The target was 3-hydroxydecanoyl-(ACP) dehydratase from Campylobacter.

Target sequence: MSLGDYLPHGTAIIFIDEVLKFEDGRIKTKSVIKEDNKFLFGGKFAMHKTVEMMAQSLGIYDSKMRELKGMKFGLGFLLGSRKFEIFKPFLAAGDEVVIEAACSIQDASGFGVYDCELYVNGELGARATLNVLSPDEEYVKRILDE

Starting minibinder: DEDERIVELARKVFRRIRRRHADDPDMTFILGVWVSDENGQDDLLGGQEFPPSDDNDDELDAFLERILERLRRRR

Folding the sequences together gives this model.
């Protein structure tokens, strides 16, 4: 299965409604699947498409960490996923989705590995490890100046 | 220009990740590119899955050309 089939080109879709918890190395977000959600087909939102919700939660985490450091702009890359596990096949309109992400690896170049769990109405629905690069401004400047 | 440097950074890093993990059967290689503004709003410029081998990177080149076009249209 190709995740590229599920990441719409050029479309910014905001899935995350609320940040429930934020701390160094962790974020917890909440979303309720709306009736007009673009990934609902026949009332079903395929669970494997939730990688996009996980990625958005990591983007929010990254933005909040940059804000704490006084940074105004960020660039992020999803580089892959590992061990994407599905415990429920679909979401439906009205489902409450909580995503918890925890950093297990973070290096100086901005490469990070995040263990992500997605809960549907309090029950585990999906789990994955996401590889993300969020280079700091010093690293980006060095690369851009080479 | 800066947009071309961003795309080249993405290319360099993604190729390195594919080479480092080419033998990992649990790894799916997906390149996604986001920019965020000072308000924390993420804009997904694109995402695509790629094979672990980089023997033929025509698809990566085409994807990155689309990313570059989108970066320039945002300016």
């Amino acid at each position: 299965m190709s995740l590229g089939d599920y990441l719409p080109h050029g479309t910014a879709i905001i899935f995350i409604d609320e940040v429930l918890k934020f701390e160094d190395g962790r974020i917890k977000t909440k979303s309720v699947i709306k009736e007009d959600n673009k990934f609902l087909f026949g009332g079903k939102f395929a669970m494997h498409k939730t990688v996009e919700m996980m990625a958005q939660s990591l983007g929010i985490y990254d933005s909040k960490m940059r804000e704490l450091k006084g940074m105004k702009f960020g660039l992020g890359f999803l580089l892959g996923s590992r061990k994407f596990e599905i415990f429920k096949p679909f979401l439906a309109a009205g489902d409450e989705v909580v995503i918890e992400a925890a950093c297990s690896i973070q290096d100086a170049s901005g490469f990070g590995v995040y263990d992500c769990e997605l809960y549907v109405n309090g029950e585990l629905g999906a789990r994955a490890t996401l590889n993300v690069l969020s280079p700091d401004e010093e690293y980006v400047k060095r690369i851009l100046d080479e | 220009d800066e947009d071309e440097r961003i795309v080249e950074l993405a290319r360099k890093v993604f190729r390195r990740i594919r080479r480092r993990h080419a033998d990992d059967p649990d790894m799916t290689f997906i390149l996604g590119v986001w920019v965020s503004d000072e308000n924390g709003q993420d804009d997904l410029l694109g995402g695509q899955e790629f094979p672990p081998s980089d023997d033929n990177d025509d698809e990566l080149d085409a994807f990155l050309e689309r990313i570059l076009e989108r970066l320039r249209r945002r300016r």

Nothing here was measured experimentally; the structures and the effects on binding are all computational predictions.

## Trial 1: A10→M

The starting design served as the first template, the best design so far on which each edit was made. A10→M lengthened a residue in the binder's first helix that rested against target F77. By the model, the variant was less likely to bind. It could not be placed on the target with confidence, so its contacts were unknown, but a space that suited a methyl group may have been too tight for methionine.

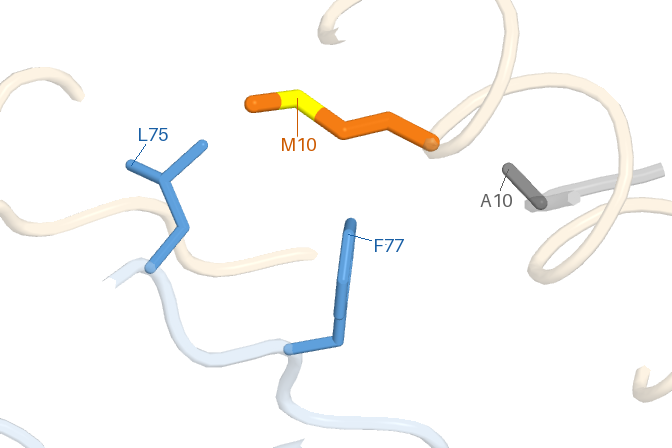
A10→M beside target L75 and F77, with the old side chain gray, the new one orange and the target's residues blue. Throughout, dashed lines are the polar contacts of just the one model drawn; the description keeps to bonds found in a majority of the models.

## Trial 2: I30→T

Binder I30, in the first strand, made backbone hydrogen bonds with target L79 and G80. Changing it to threonine was expected to reduce affinity, and isoleucine stayed. No reliable complex emerged. Threonine keeps the β-branching and can make the same backbone bonds, so the likely cost was the loss of hydrophobic bulk where the two proteins' strands paired.

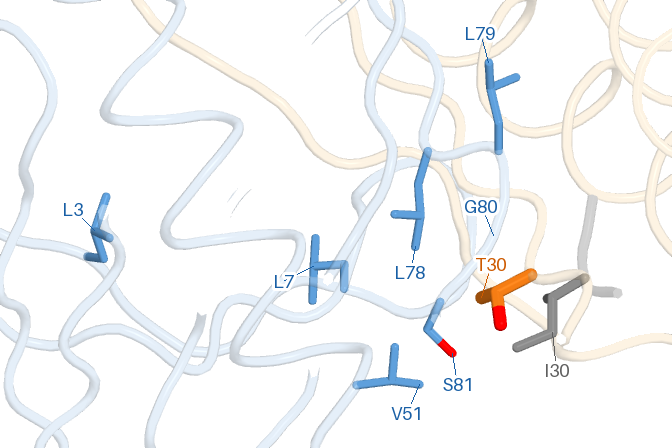
I30→T among target L3, V51 and L78 to S81.

## Trial 3: D24→W

D24→W put a large aromatic group in a binder loop, where aspartate had formed a salt bridge with target R82. The model made this variant far less likely to bind, and it was dropped. Its position on the target was uncertain. Losing the charge pair probably mattered, although the bulk of tryptophan could also have disturbed the loop.

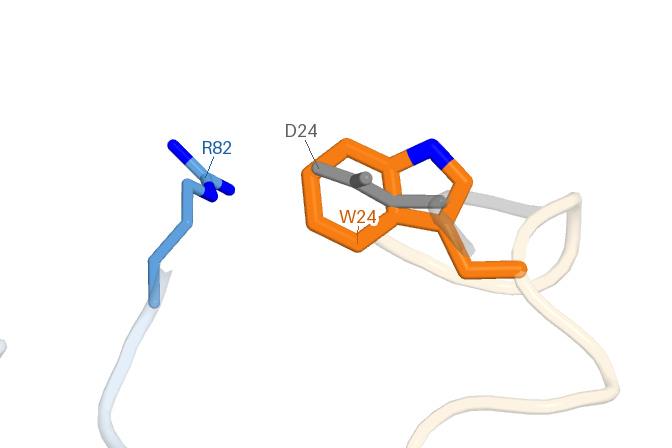
D24→W near target R82, with the variant laid onto the template's pose.

## Trial 4: A10→I

Binder A10, still lying against target F77, was next replaced with isoleucine. Reduced affinity was expected, so the template kept alanine. There was no trustworthy arrangement to inspect. Isoleucine favors a helix less than alanine does, but helix-friendly methionine had also fared worse, making crowding the simpler explanation for both.

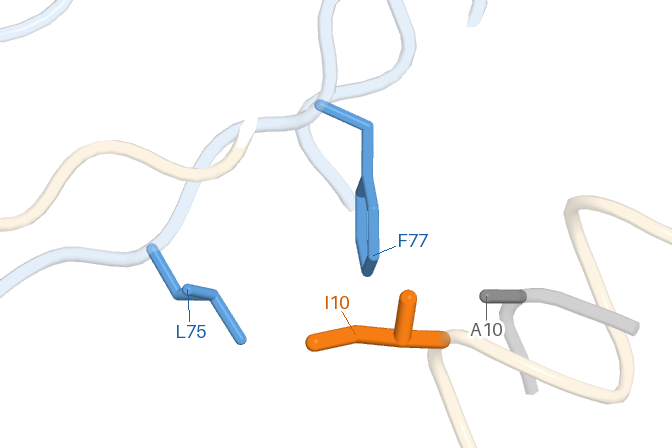
A10→I next to target L75 and F77.

## Trial 5: A10→F

A10→F introduced an aromatic ring where the binder's methyl group met target F77. This variant too was less likely to bind, by the model, and was set aside. The prediction settled on no dependable binding mode. With flexible, branched and aromatic replacements all behind alanine, the position appeared to need a small side chain.

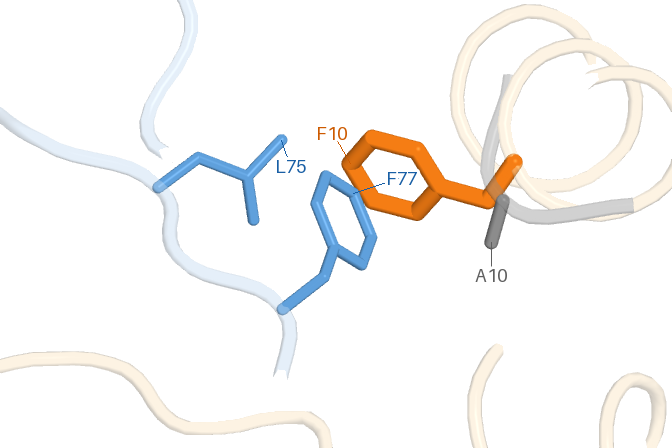
A10→F by target L75 and F77, with the variant superimposed on the template's pose.

## Trial 6: M27→E

M27, at the start of the binder's first strand, leaned on target R82 and was changed to glutamate. The edit was expected to reduce affinity and was not kept. The complex was too uncertain to read. An acid beside arginine might seem attractive, but methionine's nonpolar surface may have been worth more here than another negative charge.

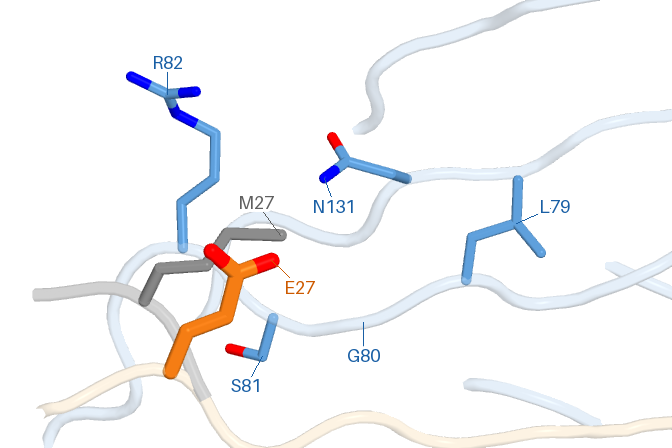
M27→E with target L79 to R82 and N131.

## Trial 7: D42→V

In the binder's second strand, D42→V replaced an aspartate that sat against target G59. By the model, the variant was far more likely to bind, and it became the template. Valine kept the contact with target G59 and also reached I60 on the same helix. The likely reason was that a carboxylate is costly to strip of water against a nonpolar surface, whereas valine suits both that surface and a β-strand.

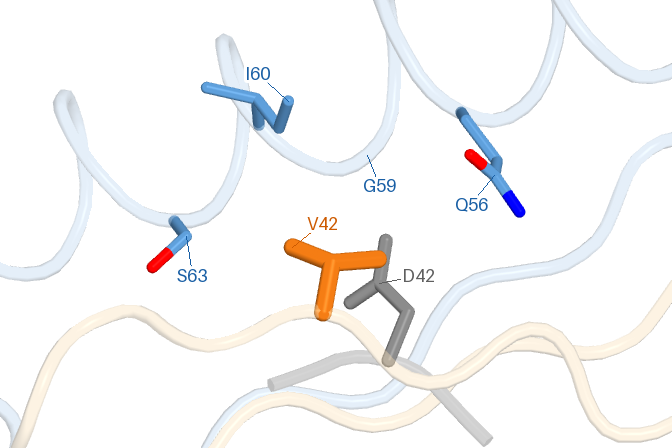
D42→V facing target Q56, G59, I60 and S63.

## Trial 8: R66→T

R66→T shortened a side chain in the binder's second helix that only grazed target S2. Expected affinity stayed about the same, and the template was retained. Threonine found no lasting partner on the target, while elsewhere the backbone of binder G40 gained a hydrogen bond to target S63. The arginine had apparently contributed little.

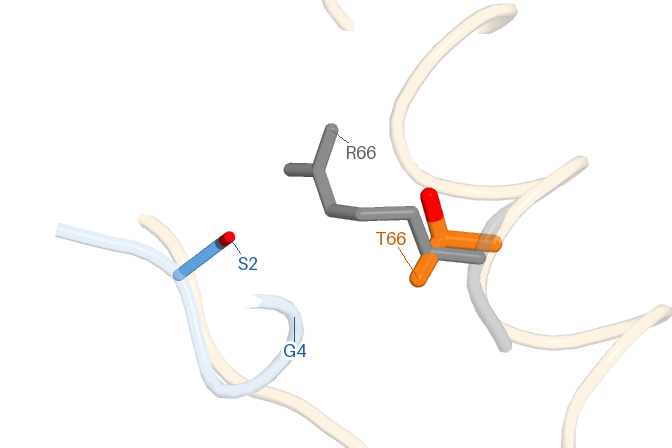
R66→T near target S2 and G4.

## Trial 9: Q41→R

Binder Q41, a second-strand residue in glancing contact with target I14, became arginine. The model found the variant about as likely to bind as the template, so glutamine remained. Arginine lay against target D5 and Y6, binder I30 reached target V51, and the bond from binder G40 to target S63 appeared again. These added contacts brought no evident benefit, perhaps because ordering a long, flexible side chain has its own cost.

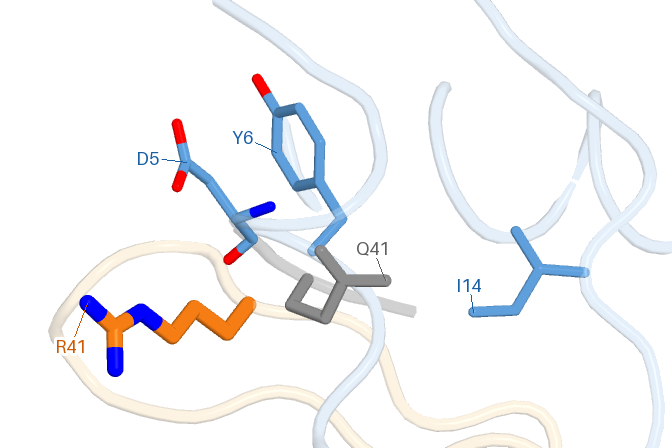
Q41→R alongside target D5, Y6 and I14.

## Trial 10: I17→F

I17→F enlarged a residue in the binder's first helix that touched target L79. This was expected to enhance affinity, and F17 joined V42 in the template. The ring stayed on target L79 and extended to G80 and N131, probably covering the face of the sheet more fully than isoleucine could. The gain came even though binder K12 lost a hydrogen bond to the backbone of target L144, and binder R16 moved near the similarly charged target R142.

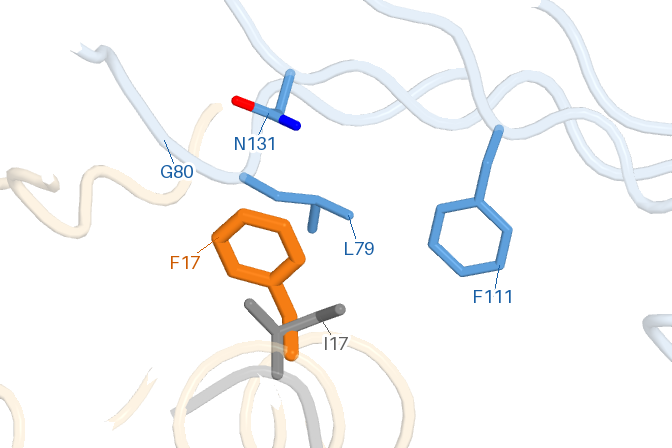
I17→F with target L79, G80, F111 and N131.

## Trial 11: W34→M

Methionine replaced W34 in the binder's first strand. The tryptophan had nestled among target G59, G76, F77, L78 and V132, with a backbone hydrogen bond to G76. Predicted affinity hardly changed, and the template kept tryptophan. Methionine preserved the backbone bond and settled against target A55. The strand pairing, together with some hydrophobic filling, may have been enough without the indole ring.

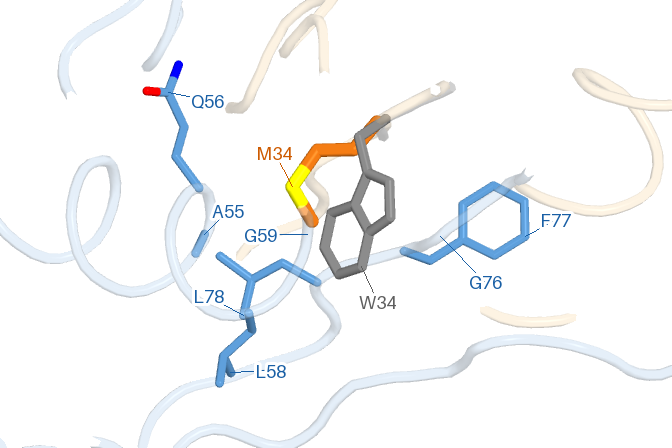
W34→M amid target A55, L58, G59 and G76 to L78.

## Trial 12: R70→E

R70→E reversed a charge in the binder's second helix, where arginine touched target G10 and hydrogen-bonded to its backbone. By the model, binding was neither more nor less likely, and the edit was left behind. Glutamate merely brushed target T11, and binder R16 no longer sat close to target R142. Either the lost bond and the eased repulsion offset each other, or neither mattered much.

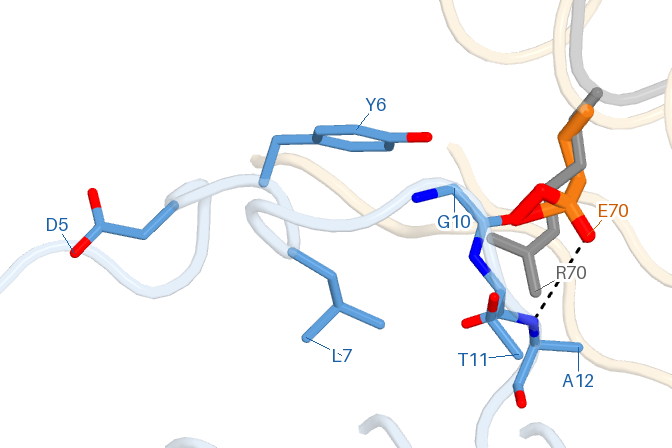
R70→E near target Y6, G10, T11 and A12.

## Trial 13: G47→I

G47→I added a side chain to the binder's second strand at a point that scarcely met target E52. The variant was more likely to bind, by the model, and became the template, carrying F17 and V42 with it. Isoleucine fitted against target E52 and L78. Binder W34 also gained contact with target L58 and D62, including a hydrogen bond to D62, and binder R16 was clear of target R142. Isoleucine probably filled a gap between the target's helix and strand, and may also have steadied the binder's own strand.

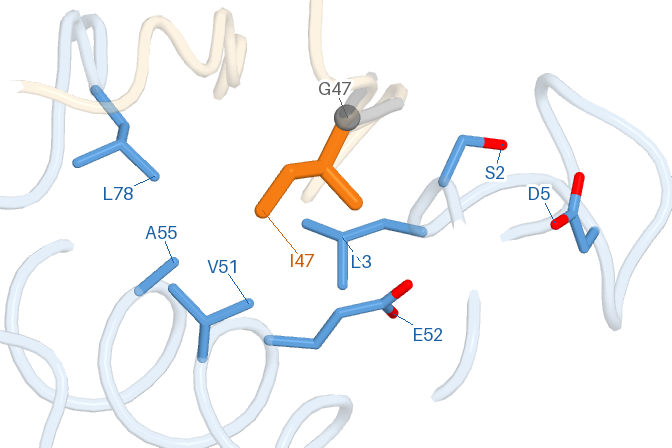
G47→I among target L3, V51, E52, A55 and L78.

## Trial 14: R70→K

In this template, binder R70 only skimmed the target loop from H9 to A12. Exchanging it for lysine left expected affinity essentially level, and arginine stayed. Lysine rested on target G10. Since neither keeping nor reversing the charge had made a clear difference, this position seemed peripheral to binding.

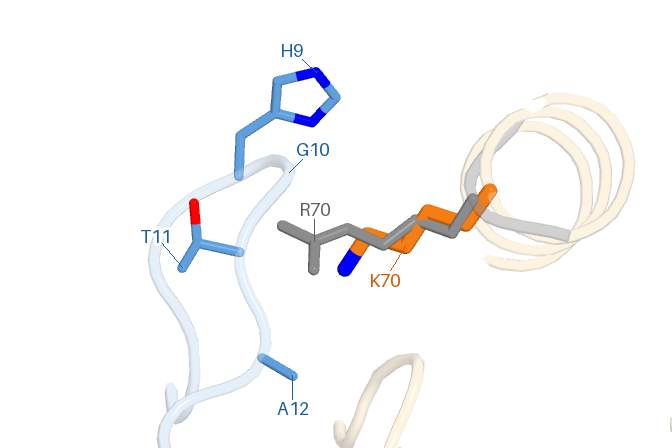
R70→K beside target H9, G10, T11 and A12.

## Trial 15: L9→A

L9→A trimmed a leucine in the binder's first helix that lay against target F77, V140 and I143. No appreciable change in affinity was expected, and the template stood. Alanine kept only faint contact with that patch. Binder R5 gained a salt bridge with target E137, while binder W34 and R66 lost their packing against target D62 and H9, respectively. The salt bridge may have compensated, but the contacts did not clearly explain why so much packing was dispensable.

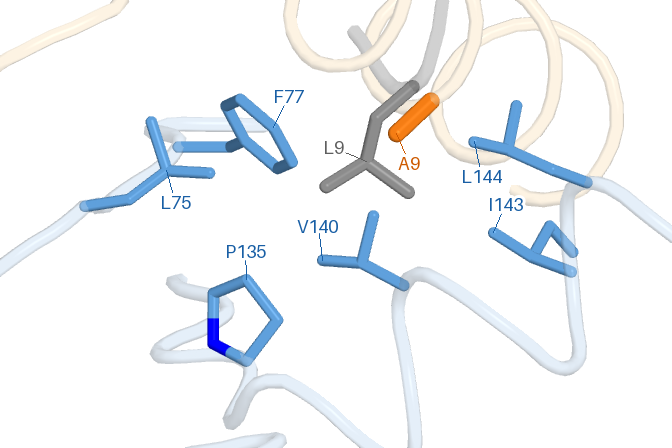
L9→A with target F77, V140, I143 and L144.

## Trial 16: S36→E

Binder S36, in the first strand, hydrogen-bonded to the backbone of target G74 through both its main chain and its hydroxyl. With glutamate there, the design was about equally likely to bind, by the model, and serine was retained. Glutamate kept the main-chain bond, touched target G74 and S63, and hydrogen-bonded to S63. Binder V13 shifted from target L79 to F77, and binder W34 lost packing against target L58 and D62. One polar interaction seemed to have stood in for another.

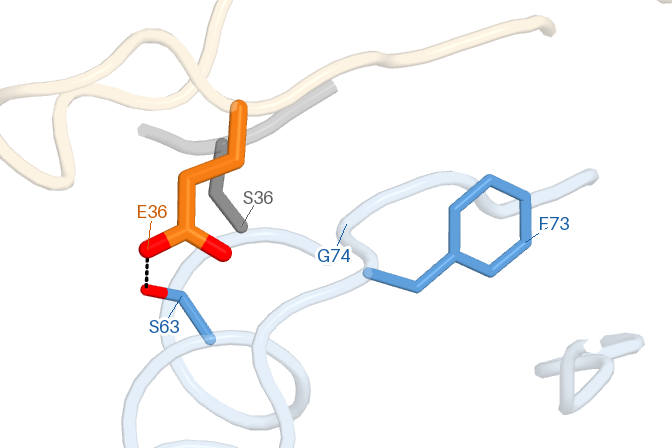
S36→E next to target S63, F73 and G74.

## Trial 17: G32→V

G32→V added a branched side chain where the binder's first strand made a backbone hydrogen bond with target L78. The edit was expected to leave affinity much as it was, and was not carried forward. Valine held that bond and met target A55 and L78, but binder I47 lost its contact with L78. Farther off, binder E38 gained packing against target K72, and binder R66 left target H9. Binder V32 and I47 may simply have competed for the same surface.

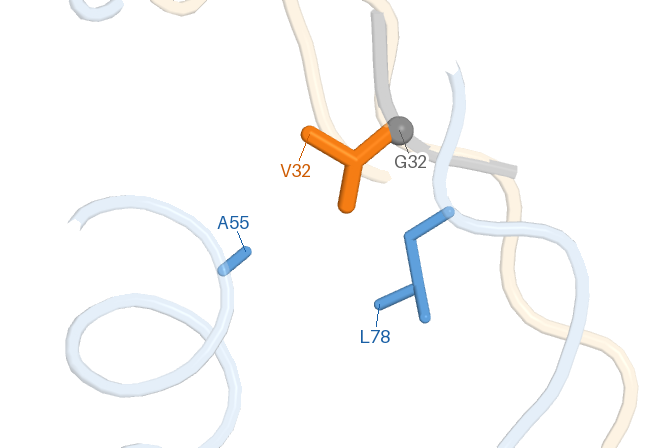
G32→V by target A55 and L78.

## Trial 18: R20→L

R20, in the binder's first helix, had no persistent contact with the target and was changed to leucine. The modelled likelihood of binding was little altered, so the template remained. Leucine also stayed out of the interface, which probably explained the indifference. Elsewhere, binder I47 picked up target V51 and binder R66 lost target H9.

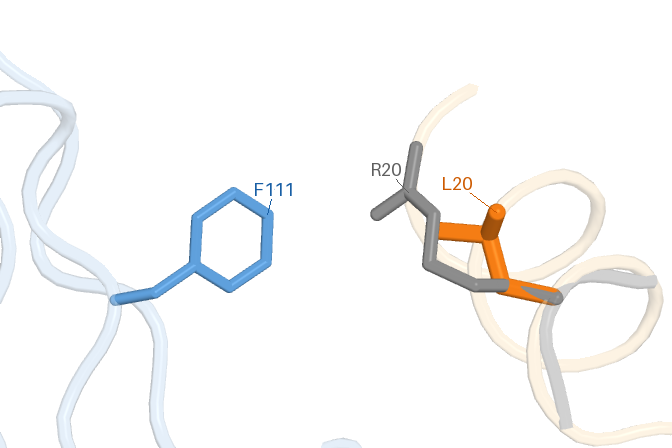
R20→L shown with target F111.

## The best design and what the target favored

The best design carried I17→F/D42→V/G47→I. By the model, it was far more likely to bind than the starting design, and its interface was predicted with confidence.

Final sequence: DEDERIVELARKVFRRFRRRHADDPDMTFILGVWVSDENGQVDLLGIQEFPPSDDNDDELDAFLERILERLRRRR

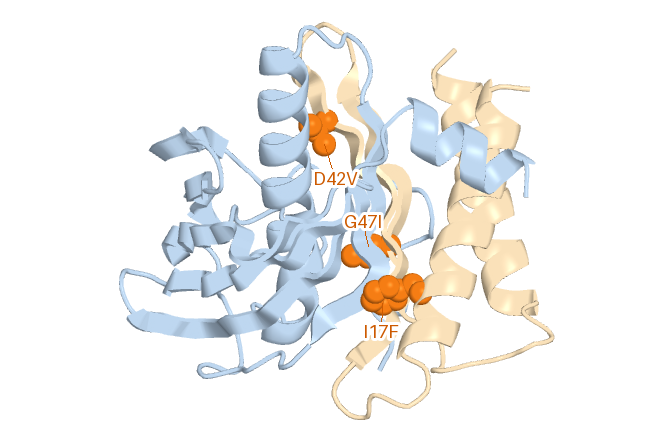
The whole final complex, with the target pale blue, the binder pale orange and the side chains that differ from the start as orange spheres.

The predictions favored a binder that extended the target's sheet, with backbone hydrogen bonds from binder T28, I30, G32, W34, S36 and E38 running along the target from S81 back to K72. Every gain came from hydrophobic side chains flanking that pairing: valine at binder position 42 against target G59 and I60, isoleucine at 47 against target E52 and L78, and an aromatic ring at 17 over target L79, G80 and N131. Replacing the acid at 42 gave the largest predicted improvement.

The predictions also favored keeping a small residue at binder position 10 against target F77, hydrophobic side chains at 27 and 30, and aspartate at 24 opposite target R82. The changes to avoid were added bulk at 10, glutamate at 27, threonine at 30 and especially tryptophan at 24, although the reasons remained inferences because those variants lacked reliable structures.

Binder positions 9, 20, 32, 34, 36, 41, 66 and 70 tolerated the individual replacements tried, so extra contacts alone were a poor guide. What the predictions rewarded was nonpolar packing where the target had room for it, with the strand pairing and the salt bridge to target R82 left intact.